Substitutions in a minibinder against a polymerase V subunit

The target is the autoproteolytic subunit of bacterial translesion error-prone DNA polymerase V.

Target sequence: MHQVVNKNFQWIHPSICAGTGFPSPADDYMDHPLDWNEFLIKHPAASFTVRVMGDSMSPLIPDGALVIVDKSLTPKNGDVVVAVYNGEFTLKQYAHNRQVNYLIPYNSKFPTITVKQGDEFQIWGVVTFSVQPHR

Starting binder sequence: MSKEYSAIKFPTKDGDILEFDLSFMSDEETEEQLKELAKYHKAGREGYEKALELIKEARKKGLGIEIEIDPDDFSIKYKLKQ

Predicted structure:
Amino acid sequence: MHQVVNKNFQWIHPSICAGTGFPSPADDYMDHPLDWNEFLIKHPAASFTVRVMGDSMSPLIPDGALVIVDKSLTPKNGDVVVAVYNGEFTLKQYAHNRQVNYLIPYNSKFPTITVKQGDEFQIWGVVTFSVQPHR
Amino acid sequence: MSKEYSAIKFPTKDGDILEFDLSFMSDEETEEQLKELAKYHKAGREGYEKALELIKEARKKGLGIEIEIDPDDFSIKYKLKQ
């Protein structure tokens, strides 16, 4: 019944240890079912759901996926972000060096944005999870 | 508590659509977030004020709503949901 939905989170619900038959530290994990709200949404007041339609982040974030966006996080190199660039929202991987910010589509068929002096640029929030519905 | 779906869709230059879910926000929180979005999005304040009005009206009627702002002329299309 308790199923690991995303391989990145296999460590979070130790239900796969449930078949030992011996009392052990692992027994504590059998009494703690996965709470998806707690797992996915660390900062509820700052977290938002965004549905993505399109291919610029495929296959990392495919068409129709849901992303959880946390506005309270400080973005780091390599994060996927929702950003505002010259008055428009975009979903991209964020990269920076000391002087230049880049917004990089995971799908190489789409262009990388190099943020130039004078551009309006702000990271609105950091994507913490993506969830792909299959039905 | 059952919540009617409230969302606003923004197209991107890459042809994606980003649909922001506003369903779990109060009217006051929705206004605050739409004002923040209006600071940075080229649609301007009037587009977001109309979106807020439509969301509040749909909520009064117990209806869901999806709002889309046209990227070129900032006109609003919407679809009520039951």

Every structure and change in binding described here is predicted by computation, not measured.

1. What happens on changing the binder's leucine 18 to alanine and methionine 25 to phenylalanine, when the leucine touches target Val52, Phe89, Thr90 and Leu91, and the methionine target Phe48? Computed binding goes down against the starting design, which remains the reference. Binder Phe25 keeps the methionine's contact, but Ala18 only grazes target Val50 and Arg51, suggesting lost hydrophobic packing.

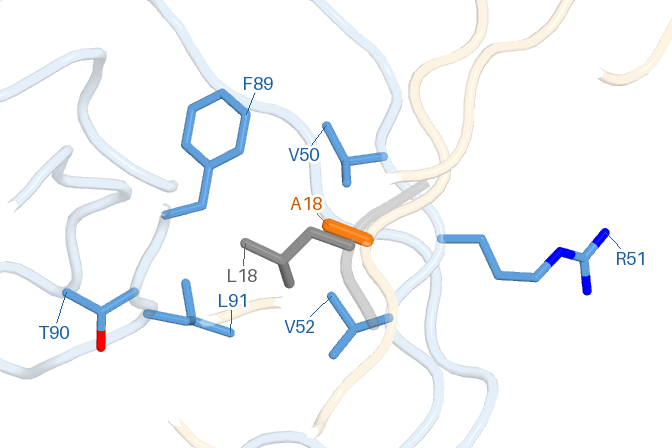
Leucine 18 to alanine, with the old side chain gray, the new one orange, and target residues including Val52 and Phe89 blue. Here and below, any dashes link polar atoms that lie close in one sampled model; the text counts only contacts that most of the models share.

2. What about leucine 18 to valine with aspartate 21 to glutamate, where the aspartate pairs its backbone with target Thr49? The mutant is predicted to bind worse. Binder Glu21 preserves the pairing, while Val18 rests only against target Phe89 and is probably too short for the site.

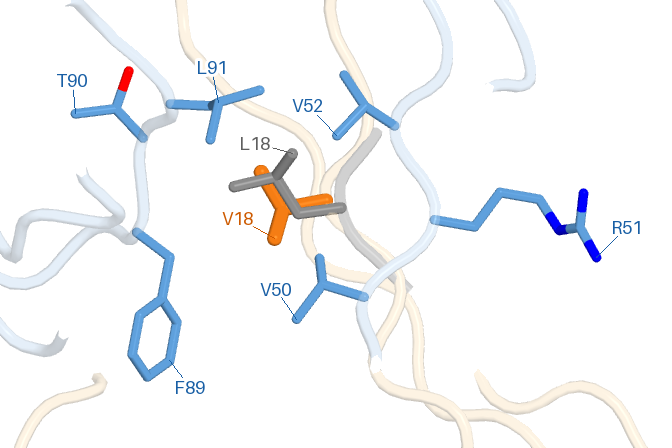
Leucine 18 to valine, beside target Val52, Phe89, Thr90 and Leu91.

3. How does lysine 9 to tryptophan fare, at a strand position that just brushes target Met53? Predicted binding is about the same, and the reference stays. The ring settles against that methionine, but binder Asp21 loses its pairing with target Thr49, so gains and losses may cancel.

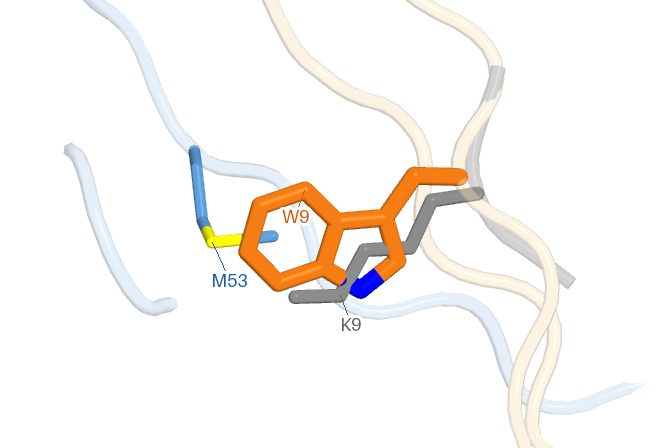
Lysine 9 to tryptophan, beside target Met53.

4. What follows from leucine 18 to glycine plus glutamate 19 to isoleucine, where the glutamate touches target Met53 and pairs backbones with Arg51? Computed binding drops sharply. Binder Ile19 retains both contacts, but Gly18 hardly reaches the target. Glycine likely leaves the leucine's site empty and loosens the strand.

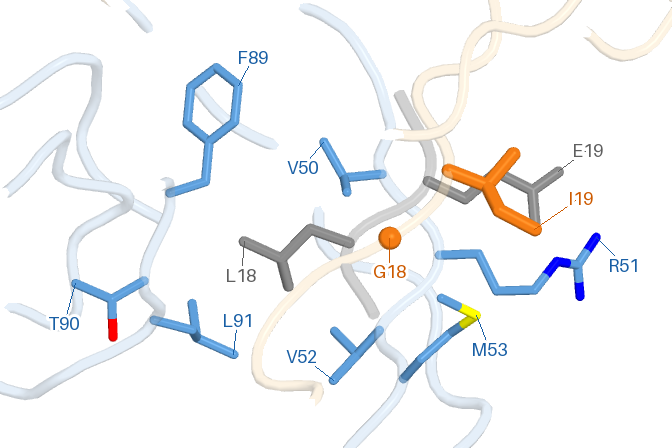
Leucine 18 to glycine and glutamate 19 to isoleucine, near target Arg51, Met53 and Phe89.

5. What does lysine 13 to glutamate do, in a binder loop touching target Glu88? Predicted binding changes little, and the substitution is not kept. The glutamate forms a salt bridge with target Lys92, hydrogen bonds to Thr90 and touches Ile113, but repulsion from Glu88 may offset these gains.

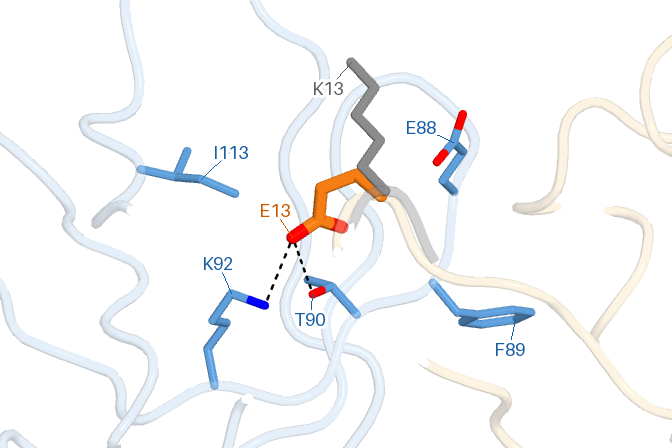
Lysine 13 to glutamate, among target Glu88, Thr90, Lys92 and Ile113.

6. And lysine 13 to histidine, again beside target Glu88, combined with leucine 18 to alanine? This mutant is expected to be a much weaker binder. The histidine hydrogen bonds to target Glu88 and the Phe89 backbone, yet the alanine scarcely makes contact. Binder Phe20 also loses target Phe89, and binder Asp21 loses target Thr49, suggesting disruption along the strand.

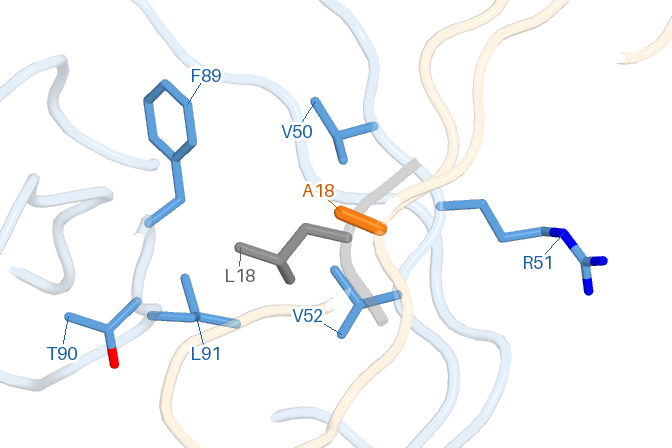
Leucine 18 to alanine, with target Val50, Val52 and Phe89.

7. What is the effect of leucine 18 to aspartate alone, at the site lined by target Val52, Phe89 and Leu91? It is predicted to impair binding severely. The complex cannot be modelled reliably, so the new contacts are unknown, but burying a charge among nonpolar groups is a plausible cost.

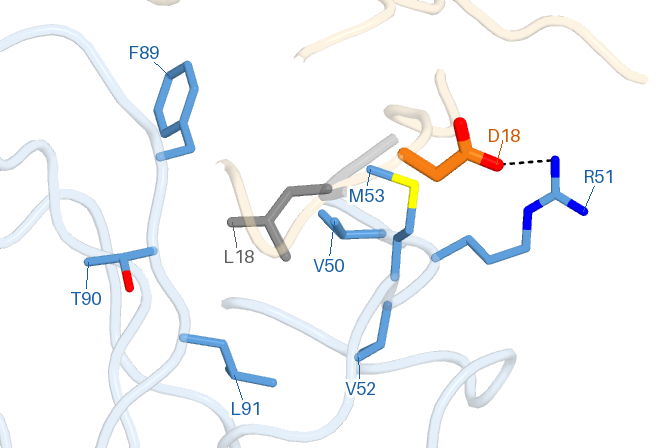
Leucine 18 to aspartate, near target Val52, Phe89 and Leu91.

8. How does lysine 42 to tyrosine compare, given the lysine's salt bridge to target Glu88 and backbone hydrogen bond to Gly87? Computed binding holds roughly steady, leaving the reference unchanged. The tyrosine gives up both bonds and lies against target Asn86 and Gly87, perhaps an even trade.

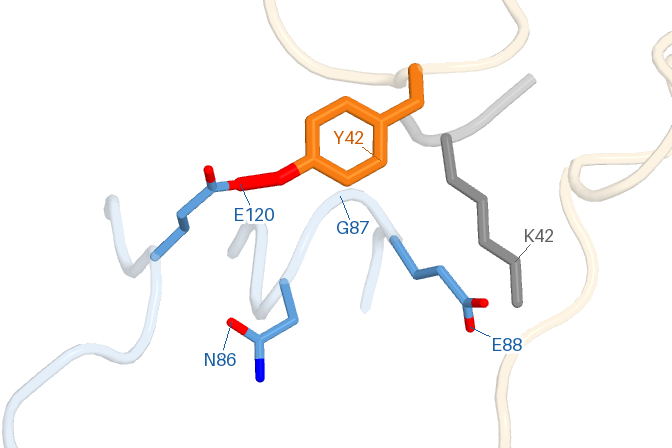
Lysine 42 to tyrosine, beside target Asn86, Gly87 and Glu88.

9. What comes of lysine 13 to proline with glutamine 33 to phenylalanine, positions that touch target Glu88 and Phe48 respectively? Computed binding goes up, and this mutant becomes the reference. The proline keeps the lysine's contact, the phenylalanine reaches from its helix to target Phe48 and Trp124, and binder Thr12 now meets target Phe89 and Thr90. Aromatic packing, a stiffer loop or both could be responsible.

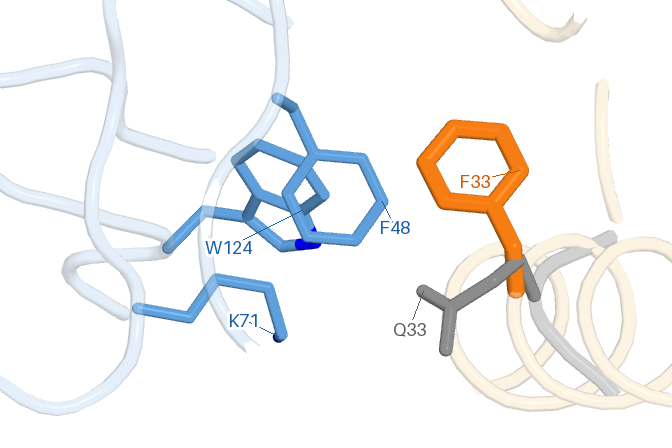
Glutamine 33 to phenylalanine, with target Phe48, Lys71 and Trp124.

10. What about leucine 18 to isoleucine and glutamate 19 to methionine, with the leucine now against target Val50, Val52 and Leu91, and the glutamate against Arg51 and Met53? The pair is predicted to weaken binding. The methionine retains the backbone pairing, while the isoleucine touches target Val50, Phe89 and Thr90. Its different branching may fit less well, though either substitution could contribute.

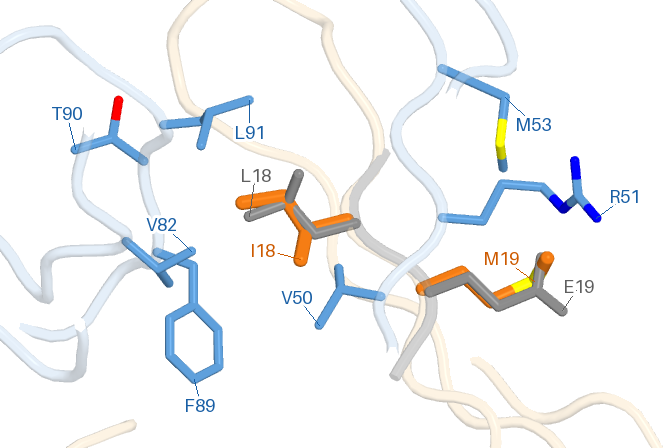
Leucine 18 to isoleucine and glutamate 19 to methionine, near target Val50, Arg51, Met53 and Phe89.

11. What does histidine 41 to phenylalanine do, in a binder loop resting on target Glu88 and Phe89? The mutant is predicted to bind about equally and is set aside. The ring adds contacts with target Val84 and Gly87, possibly balanced by binder Lys42 losing its backbone hydrogen bond to that glycine.

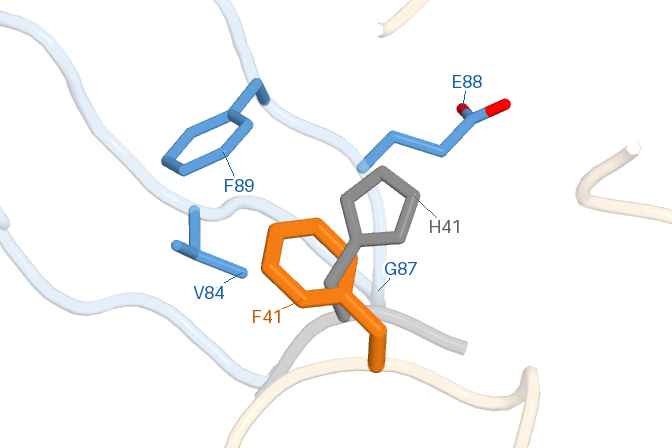
Histidine 41 to phenylalanine, among target Val84, Gly87, Glu88 and Phe89.

12. How does phenylalanine 10 to leucine fare, where the binder's ring meets target Phe89? It is predicted to improve binding and joins the reference. The leucine keeps that contact, binder Tyr40 gains it, and binder Thr12 and Phe20 lose it; binder Glu36 also reaches target Trp124. A smaller hydrophobic side chain may let its neighbours settle better.

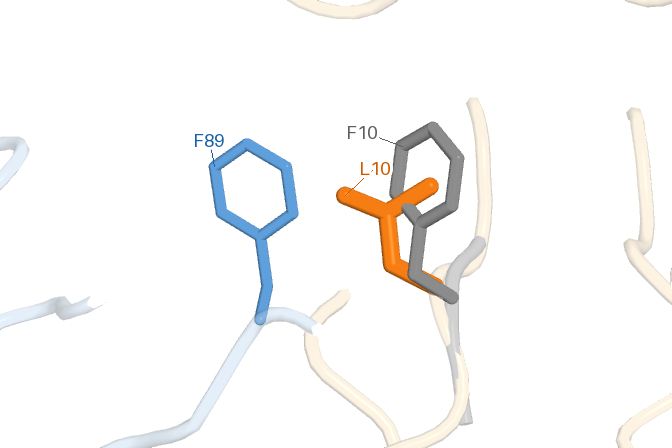
Phenylalanine 10 to leucine, beside target Phe89.

13. What happens with leucine 37 to methionine and tyrosine 40 to leucine, when both helix residues touch target Phe89 and Trp124, and the tyrosine also meets Val84 and hydrogen bonds to Gln122? The mutant is expected to be a stronger binder and becomes the reference. Both positions keep their partners, minus the hydrogen bond, and binder Leu18 and Phe20 regain target Phe89. The hydrophobic cluster may fit more closely, though neither substitution can be credited alone.

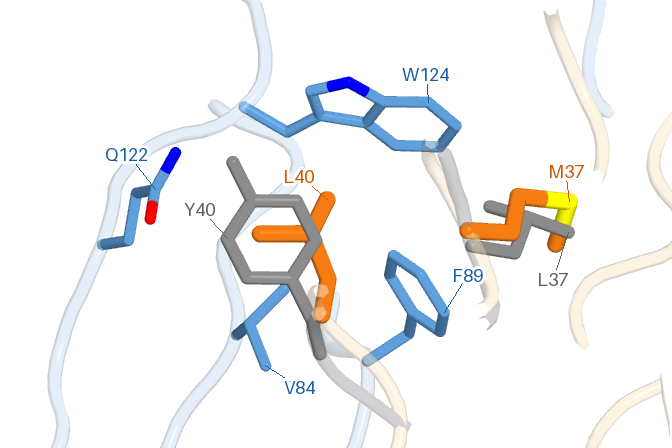
Leucine 37 to methionine and tyrosine 40 to leucine, with target Val84, Phe89, Gln122 and Trp124.

14. What about leucine 10 to glutamate, at the contact with target Phe89? Computed binding goes down. The glutamate still touches the ring, which probably suits a charge poorly, and binder Lys42 loses its salt bridge to target Glu88.

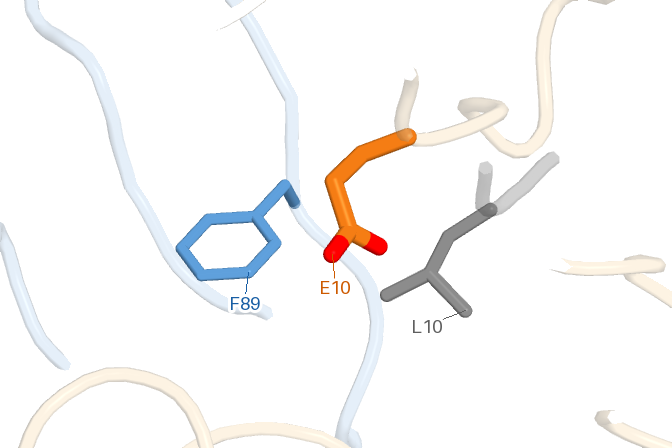
Leucine 10 to glutamate, beside target Phe89.

15. What follows from aspartate 16 to histidine with leucine 18 to asparagine, where the aspartate hydrogen bonds to target Asp55 and Ser56, and the leucine touches Val50, Val52, Phe89 and Thr90? The mutant is predicted to bind far worse. The histidine makes only glancing contacts, and the asparagine hydrogen bonds to the backbone of target Met53. Losing polar and hydrophobic anchors together is the likely cause.

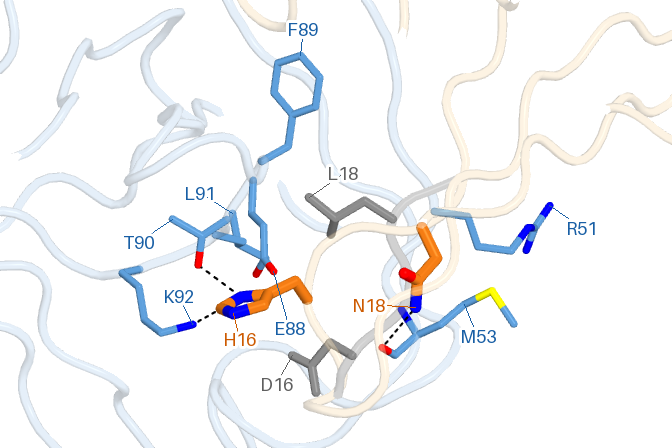
Aspartate 16 to histidine and leucine 18 to asparagine, near target Met53, Glu88, Phe89 and Thr90.

16. What do glutamate 49 to glutamine and isoleucine 67 to valine do, at binder positions without lasting target contact? Predicted binding is essentially unchanged, and neither is kept. The new residues also make no stable contact, and the fold presumably tolerates such conservative substitutions.

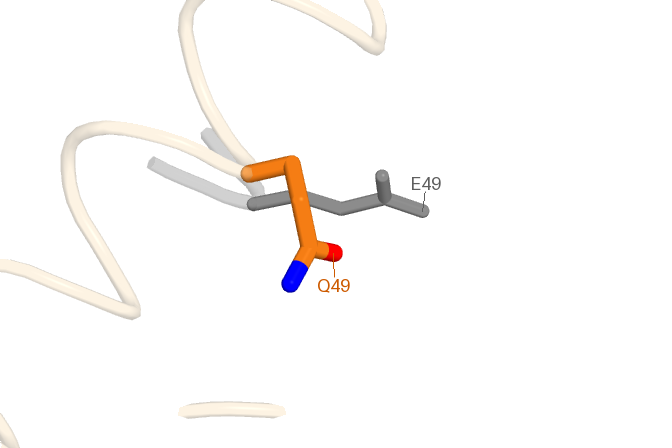
Glutamate 49 to glutamine, with no target residue near enough to draw.

17. How does leucine 18 to isoleucine fare alongside glutamate 36 to tryptophan, given the glutamate's salt bridge to target Lys71 and hydrogen bond to Trp124? The pair is predicted to weaken binding greatly. The isoleucine loses target Val52, and the tryptophan merely leans on Lys71. The lost polar bonds may compound a poorer fit at binder position 18.

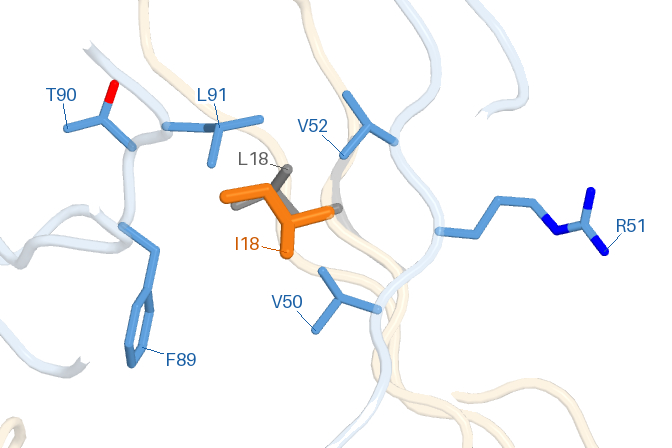
Leucine 18 to isoleucine, with target Val50, Val52, Phe89 and Thr90.

18. What comes of aspartate 14 to leucine, where the aspartate touches target Ser56 and Phe110 and forms a salt bridge with Lys92? Computed binding stays about level, so the reference stands. The leucine lies against target Lys92, Phe110, Pro111 and Ile113, and binder Asp16 takes over the salt bridge, which may compensate.

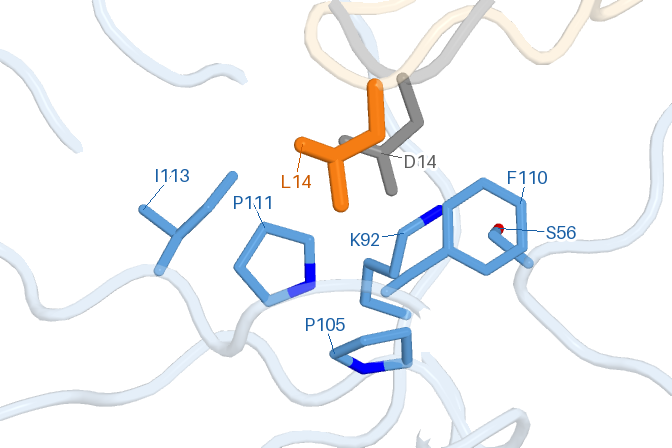
Aspartate 14 to leucine, among target Ser56, Lys92, Phe110, Pro111 and Ile113.

The best design is mutant 13, which is predicted to bind far better than the start and has a confidently modelled interface. It carries phenylalanine 10 to leucine, lysine 13 to proline, glutamine 33 to phenylalanine, leucine 37 to methionine and tyrosine 40 to leucine.

Final binder sequence: MSKEYSAIKLPTPDGDILEFDLSFMSDEETEEFLKEMAKLHKAGREGYEKALELIKEARKKGLGIEIEIDPDDFSIKYKLKQ

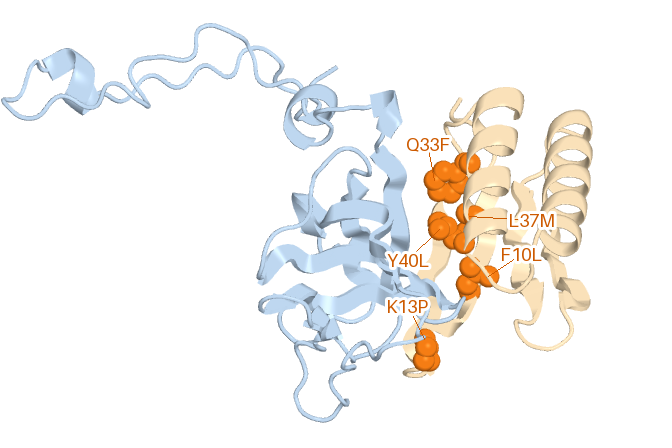
The whole final complex, with the target pale blue, the binder pale orange and side chains that differ from the start as orange spheres.

The predictions favor a binder strand whose positions 17, 19 and 21 pair backbones with target Met53, Arg51 and Thr49, while binder Leu18 and Phe20 cover the hydrophobic surface around target Val50 and Phe89. They also favor nonpolar side chains over target Phe48, Phe89 and Trp124: leucine at binder position 10 and, although tested only in pairs, Phe33 (with loop residue Pro13) and Met37 with Leu40. Around this cluster, the best design keeps binder Asp16 bonded to target Asp55 and Ser56, and binder Glu36 to target Lys71 and Trp124.

The predictions argue against a negative charge at binder positions 10 and 18, and against replacing Leu18 at all: every mutant lacking it is predicted to bind worse, though only aspartate is tested alone. The substitutions tried at binder positions 9, 14, 41 and 42 exchange one contact for another without a computed gain.